# Shaping a nanobody against a bacterial DUF2442 domain-containing protein

A tryptophan on a short helix is the landmark of this site on a bacterial DUF2442 domain-containing protein. Nearby lie a strand that alternates acidic and hydrophobic residues and a largely nonpolar loop. The binder is a nanobody of 118 residues. Every complex here is a computed model, and every binding outcome is a prediction rather than a measurement.

Target: MPGTITLEAEVTNISKHCFWLLLGNEELAVSFNDFPWFKNATVEQLTDIQWPSADHLYWPKLDIDLSVQSIRNPAAFPLVSKT

Starting nanobody: EVQLLESGGGEVQPGGSLRLSCAASGFTSSLASMHWYRQAPGKQREWVSTITKGGVLFYAESVKGRFTISRDNAKNTLYLQMSSLRAEDTAVYYCARDINEGDGGLVWGQGTLVTVKP

Predicted complex (target, then binder):
């Protein structure tokens, strides 16, 4: 088996509604509606991202941890809309 | 097992102040980000403020300068100090906490009602 591939994450696009991550070959949209604390981040803060393990992202200048799975399935937020 | 319980809501006059508390129990993990959200009648739930595990603070633009989030780690309690309250701040306020180790999703409290009377 070849050696461990270095995980590299990149913020590729930012709009007023979301920003986009490239994680290997996968692009994911991170909605500001689902993760509103990112909306007031500077470009420097937002684009400084680490991918320490397959399901874990970290923004060191923001001190934010986020799982990749929560980006794909932000179902925890819609639980509140049942009222 | 895990539980968040908000308190401190009530009626207040415009320009008044109120302090909300959120008691956390049943969590065995290290510190996580905690949040305040609110939901006004007939509106979608909106984010208010966040304190990260390391103590970095974020505020929605609509509350910046008027609300202060804080946390007492020894008491496992999150606070929201609200001042200069306005009619549009009337809502049920919810505490939320990130699930430990980045598993995604949030644990939610039951909410506490804040009413700003005209």

At the start, the binder's H35, W47 and F58 surround that tryptophan, target W37. In the binder's CDR2 loop, T52 and G54 hydrogen-bond to target D63, while K53 pairs with target D63 and D65. Each candidate is made from, and compared with, the best design so far, called the parent. All changes are in the binder.

## 1. G102→Y and G105→E

G102→Y with G105→E versus the parent: stronger predicted binding. In CDR3, G102 offers only a backbone hydrogen bond to target S67. Tyrosine bonds to it backbone to backbone and also rests against target H56, D65 and L66, plausibly covering surface that glycine leaves bare. E105 reaches target L79, so either change may contribute. Both are carried forward.

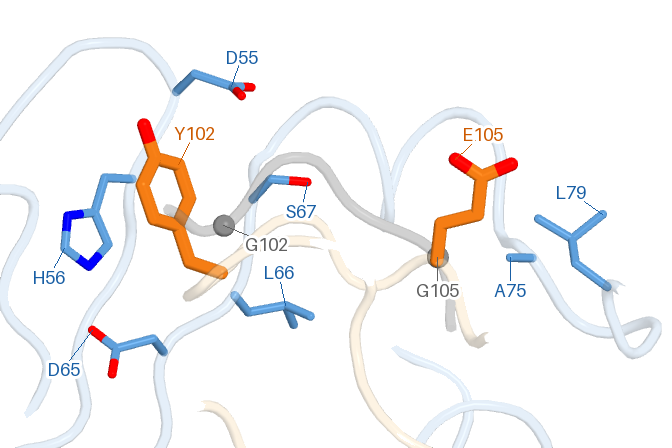
G102→Y and G105→E near target H56, D65, S67 and L79, with old side chains gray, new ones orange and target residues blue. In every panel, a dashed line is a polar contact in that particular model; the text counts only contacts that most of the models share.

## 2. H35→Y and V56→N

Placing H35→Y in CDR1 and V56→N in CDR2 weakens predicted binding. Y35 still meets target W37. N56 trades valine's packing against target L62 and D63 for a hydrogen bond to the L62 backbone, which may not repay the cost of stripping water from an amide.

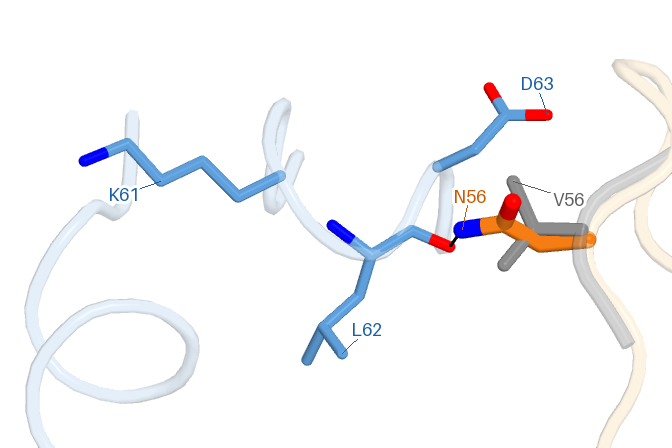
V56→N beside target K61, L62 and D63.

## 3. G54→V and E101→D

Introduced into the parent, G54→V and E101→D produce a loss in modelled binding. V54 keeps the backbone bond to target D63 and leans against it, while binder V56 loses that contact. The branched side chain may crowd CDR2. Position 101 only grazes target D65 with either acid.

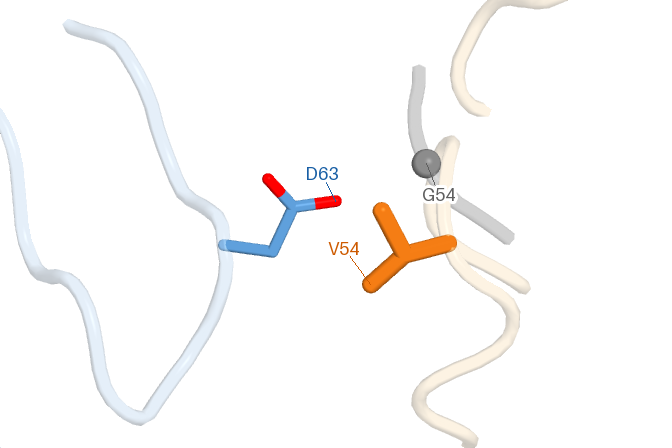
G54→V beside target D63.

## 4. Y102→M and G104→H

The binder takes Y102→M and G104→H, with no net effect on predicted binding. Methionine reproduces tyrosine's contacts, suggesting that a ring is not essential. H104 adds a bond to the target D34 backbone and touches target F35 and W37, yet the pair brings no advantage and is set aside.

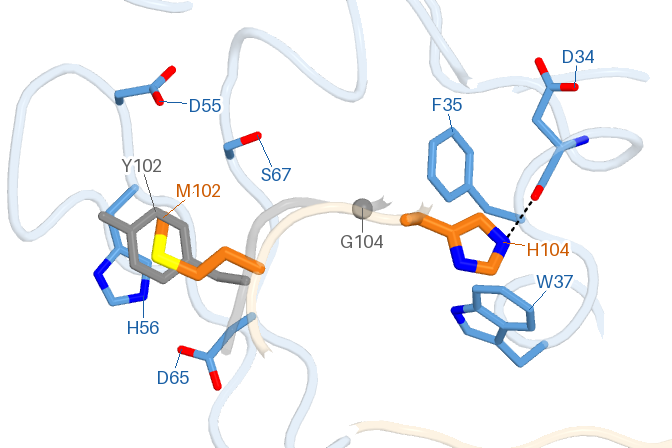
Y102→M and G104→H among target D34, F35, W37, H56 and S67.

## 5. T52→Y and Y102→T

The T52→Y, Y102→T variant is predicted to engage the target far less strongly than the parent. It has no reliable modelled placement, so its contacts are unknown. In the parent, T52 sits against target D63, where a tyrosine may not fit, but losing Y102 could also matter.

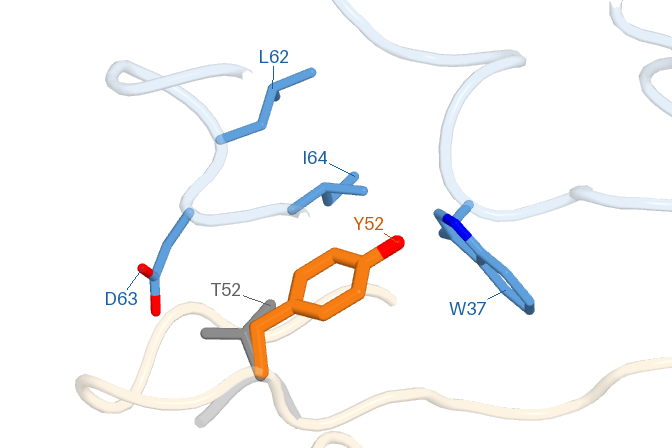
T52→Y overlaid on the parent's pose, near target W37, L62, D63 and I64.

## 6. K53→R and G54→K

K53→R with G54→K versus the parent: equivalent predicted binding. Arginine preserves the salt bridges to target D63 and D65, as expected of another positive side chain. K54 keeps its backbone bond and lies against D63, while binder V56 loses contact there. Glycine is evidently not the only option at 54, but the parent stays.

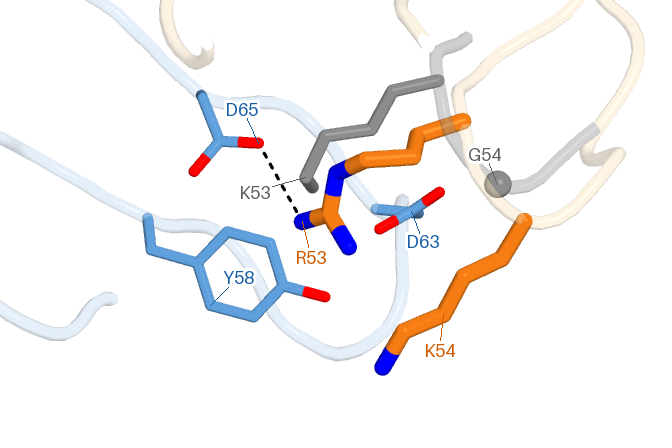
K53→R and G54→K near target Y58, D63 and D65.

## 7. S33→K and L106→A

Making S33→K in CDR1 and L106→A in CDR3 strengthens predicted binding. S33 has no consistent partner, whereas lysine lies against target W37 and hydrogen-bonds to the target D65 backbone. A hydrocarbon stem with a polar tip suits this mixed surface.

The smaller A106 settles against target L79, which binder H35 and Y37 now also contact, and binder Q44 reaches target T83. Trimming the leucine may let this loop approach. Both changes enter the parent.

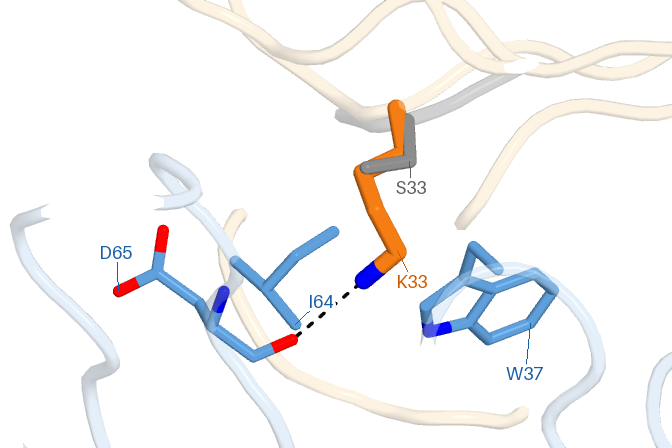
S33→K beside target W37, I64 and D65.

## 8. T52→K and Y59→N

Introduced into the parent, T52→K and Y59→N produce a large loss in predicted binding, and the model finds no dependable arrangement. Y59 only brushes target N40 in the parent, so suspicion falls on replacing the compact threonine at target D63. An opposite charge may be of little use if the side chain does not fit.

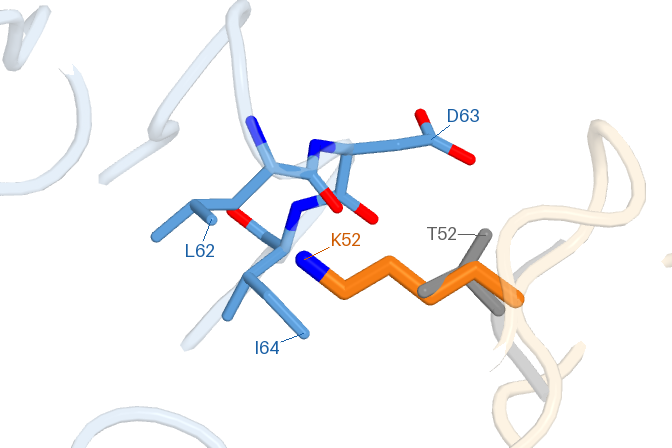
T52→K overlaid on the parent's pose, near target L62, D63 and I64.

## 9. K53→H and Y102→S

The binder takes K53→H and Y102→S, and predicted binding is impaired. Histidine, shorter and mostly neutral, gives up the salt bridges to target D63 and D65. Serine loses tyrosine's packing and its backbone bond to target S67. Either loss along the strand could explain the result.

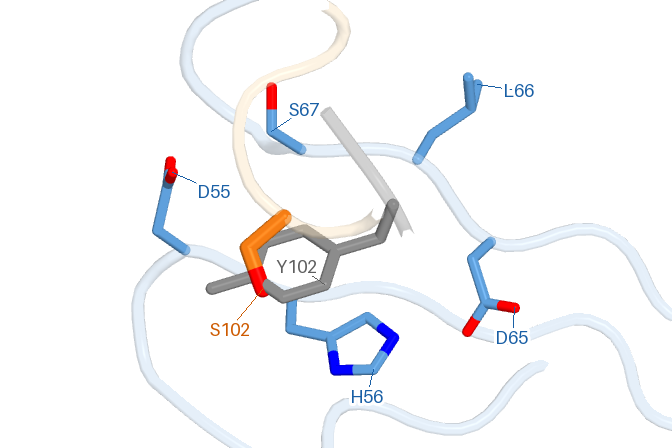
Y102→S near target H56, D65, L66 and S67.

## 10. K53→G and G104→D

The K53→G, G104→D variant is expected to bind less strongly than the parent. Glycine removes the salt bridges to target D63 and D65. D104 gains contact with target F77, but a carboxylate against a nonpolar ring is probably poor compensation.

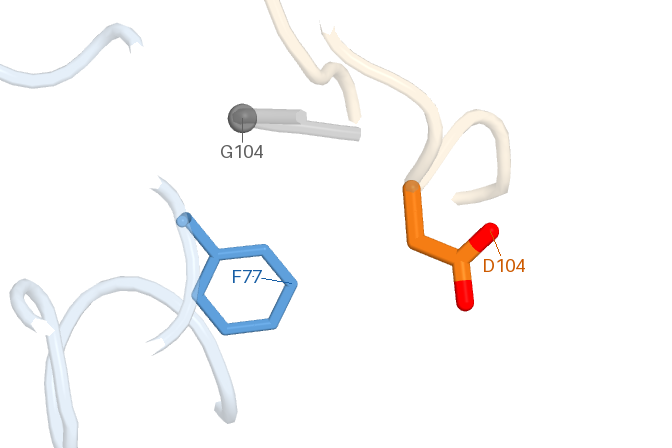
G104→D beside target F77, with the parent overlaid on the candidate's pose.

## 11. Y102→N and G104→N

Y102→N with G104→N versus the parent: about equal in computed binding. N102 retains contact with target H56 and the backbone bond to target S67, while N104 only skims the surface. That backbone bond may matter more than broad packing. Neither change is kept.

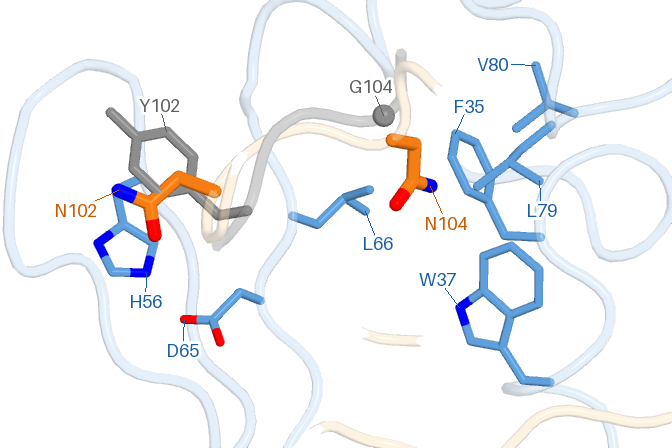
Y102→N and G104→N among target F35, W37, H56, D65 and L66.

## 12. D98→K and E105→Y

Placing D98→K and E105→Y in CDR3 greatly weakens predicted binding. In the parent, D98 lies at the edge of target L79 and E105 rests on target F77. The candidate cannot be placed with confidence, so contacts offer no explanation. Reversing the charge at 98 might disturb the loop's shape.

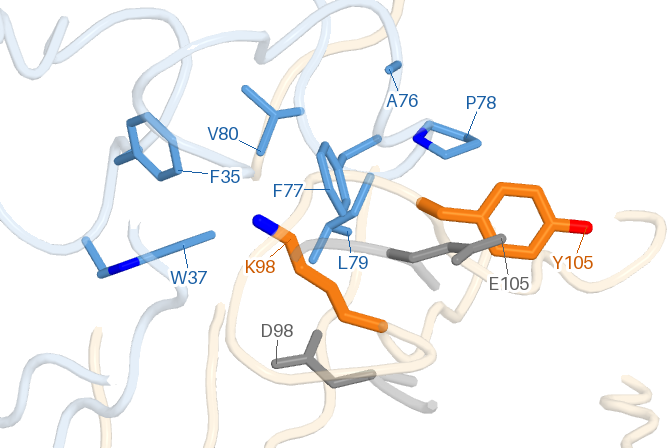
D98→K and E105→Y overlaid on the parent's pose, near target W37, F77 and L79.

## 13. E105→W and A106→L

Introduced into the parent, E105→W and A106→L produce a gain in predicted binding. Where glutamate meets only target F77, tryptophan spans target Q69, S70 and F77 and hydrogen-bonds to the target N73 backbone. An indole offers both a broad face and a hydrogen-bond donor, which plausibly suits this patch.

The pose shifts, and the binder's G104 backbone now bonds to target S70. The restored L106 makes little contact, and the contacts with target L79 and T83 gained in candidate 7 fall away. Both changes are carried forward.

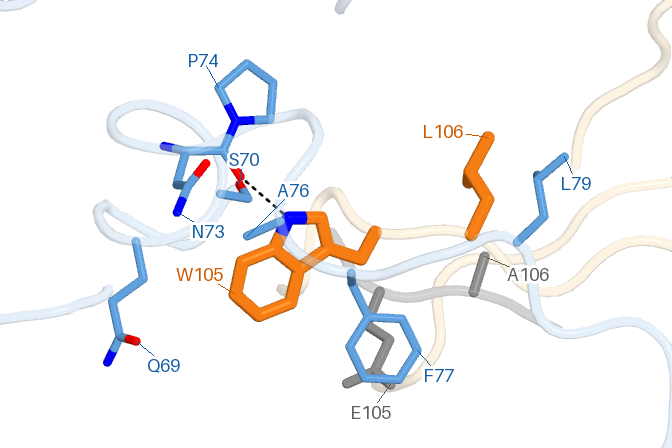
E105→W and A106→L near target Q69, S70, N73, F77 and L79.

## 14. T52→S and L106→F

The binder takes T52→S and L106→F, and predicted binding is severely impaired. Serine keeps threonine's contacts with target D63, and F106 reaches target L79. The losses appear elsewhere: K33 leaves target W37, and Y102 loses its packing on target D65 and its backbone bond to target S67. Either change might unseat these neighbours.

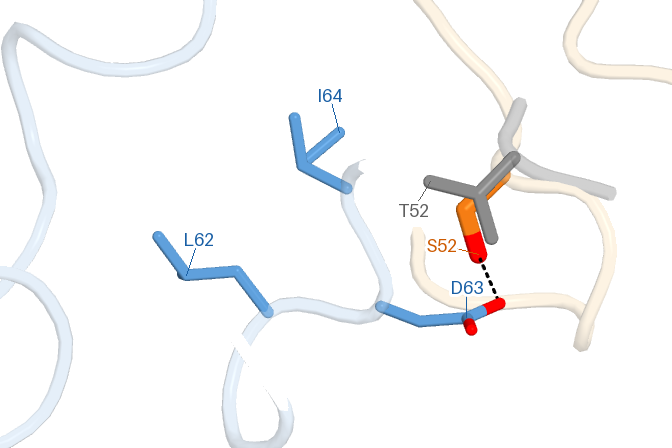
T52→S beside target L62, D63 and I64.

## 15. G55→K and W105→S

The G55→K, W105→S variant is modelled to engage the target less strongly than the parent. Position 55 stays peripheral. Serine forfeits tryptophan's contacts, and G104 loses its bond to target S70. These losses seem to outweigh a regained salt bridge from K53 to target D63 and new contact between T50 and target W37.

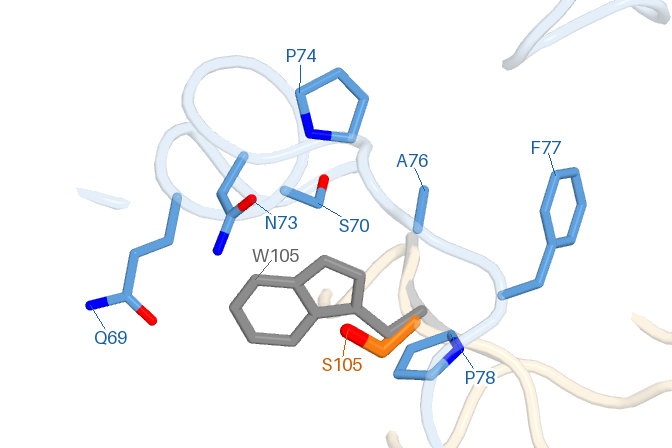
W105→S near target Q69, S70, N73, F77 and P78.

## 16. K53→L and G104→R

K53→L with G104→R versus the parent: far weaker predicted binding. R104 contacts target D34, F35 and W37 but gives up the backbone bond to target S70. Position 53 hardly meets target D63 before or after, although leucine removes a positive charge near the acidic strand. New contacts alone do not make a better design.

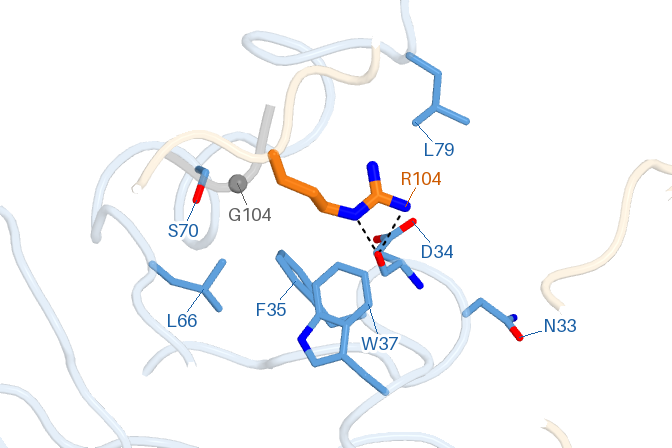
G104→R among target D34, F35, W37 and S70.

## 17. F58→M and Y102→L

Making F58→M in CDR2 and Y102→L in CDR3 weakens predicted binding. M58 still touches target W37, L62 and I64. L102 keeps most of tyrosine's contacts, including the backbone bond, but stops packing against target S67. So small a difference explains little, though flat rings may fit these surfaces more closely.

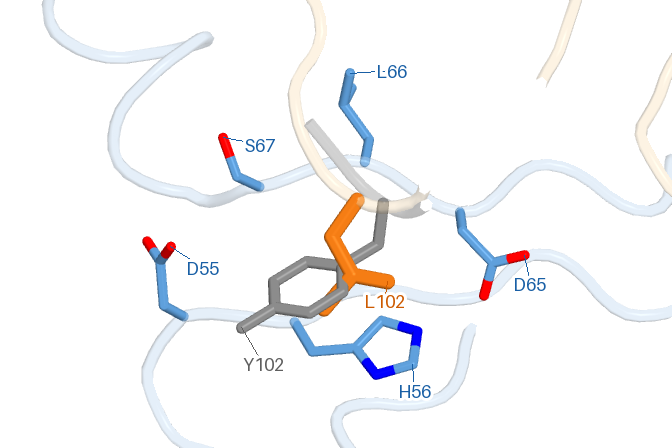
Y102→L near target H56, D65 and S67.

## 18. K53→H and E101→Q

Introduced into the parent, K53→H and E101→Q produce a loss in computed binding. Both positions remain at the fringe of target D63 and D65, so direct contacts do not account for it. Lysine may supply a longer-range attraction that histidine lacks.

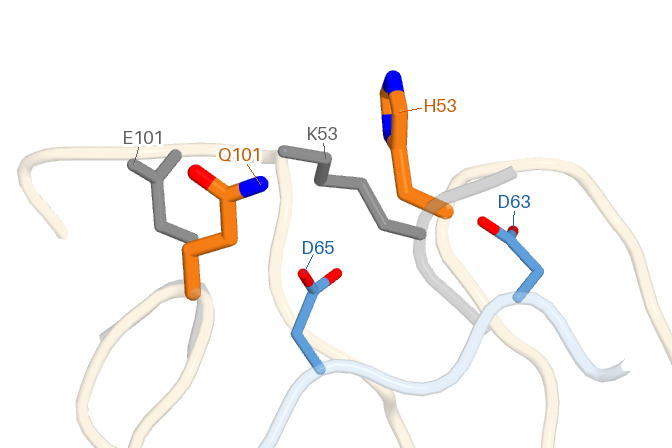
K53→H and E101→Q near target D63 and D65.

## The resulting design

Candidate 13 is the best overall, with far stronger predicted binding than the start. Its net changes are S33→K, G102→Y and G105→W.

Final nanobody: EVQLLESGGGEVQPGGSLRLSCAASGFTSSLAKMHWYRQAPGKQREWVSTITKGGVLFYAESVKGRFTISRDNAKNTLYLQMSSLRAEDTAVYYCARDINEYDGWLVWGQGTLVTVKP

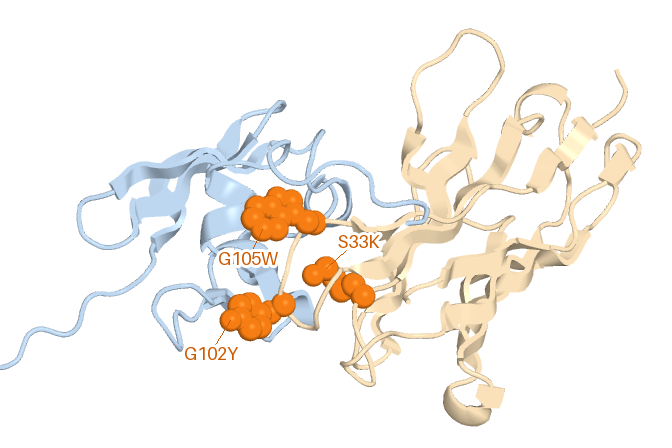
The final complex, with the target pale blue, the binder pale orange and the side chains that differ from the start as orange spheres.

## What this target wants

Around target W37, the predictions favor the binder's ring-bearing H35, W47 and F58, joined by a lysine at 33 that also reaches the strand backbone. Near target D63 and D65, they favor a compact threonine at 52, a nonpolar valine at 56 and a positive charge at 53.

In CDR3, they favor a residue at 102 that pairs with the target S67 backbone and covers target H56. Tyrosine does this, and candidates carrying methionine or asparagine match their parents. Tryptophan at 105 covers the patch from target Q69 to F77, alongside a glycine at 104 that bonds to target S70.

The predictions argue against bulky residues at 52, uncharged ones at 53, serine at 102 or 105, and new contacts that cost existing backbone bonds. Because every candidate combines two changes, each of these preferences remains an inference.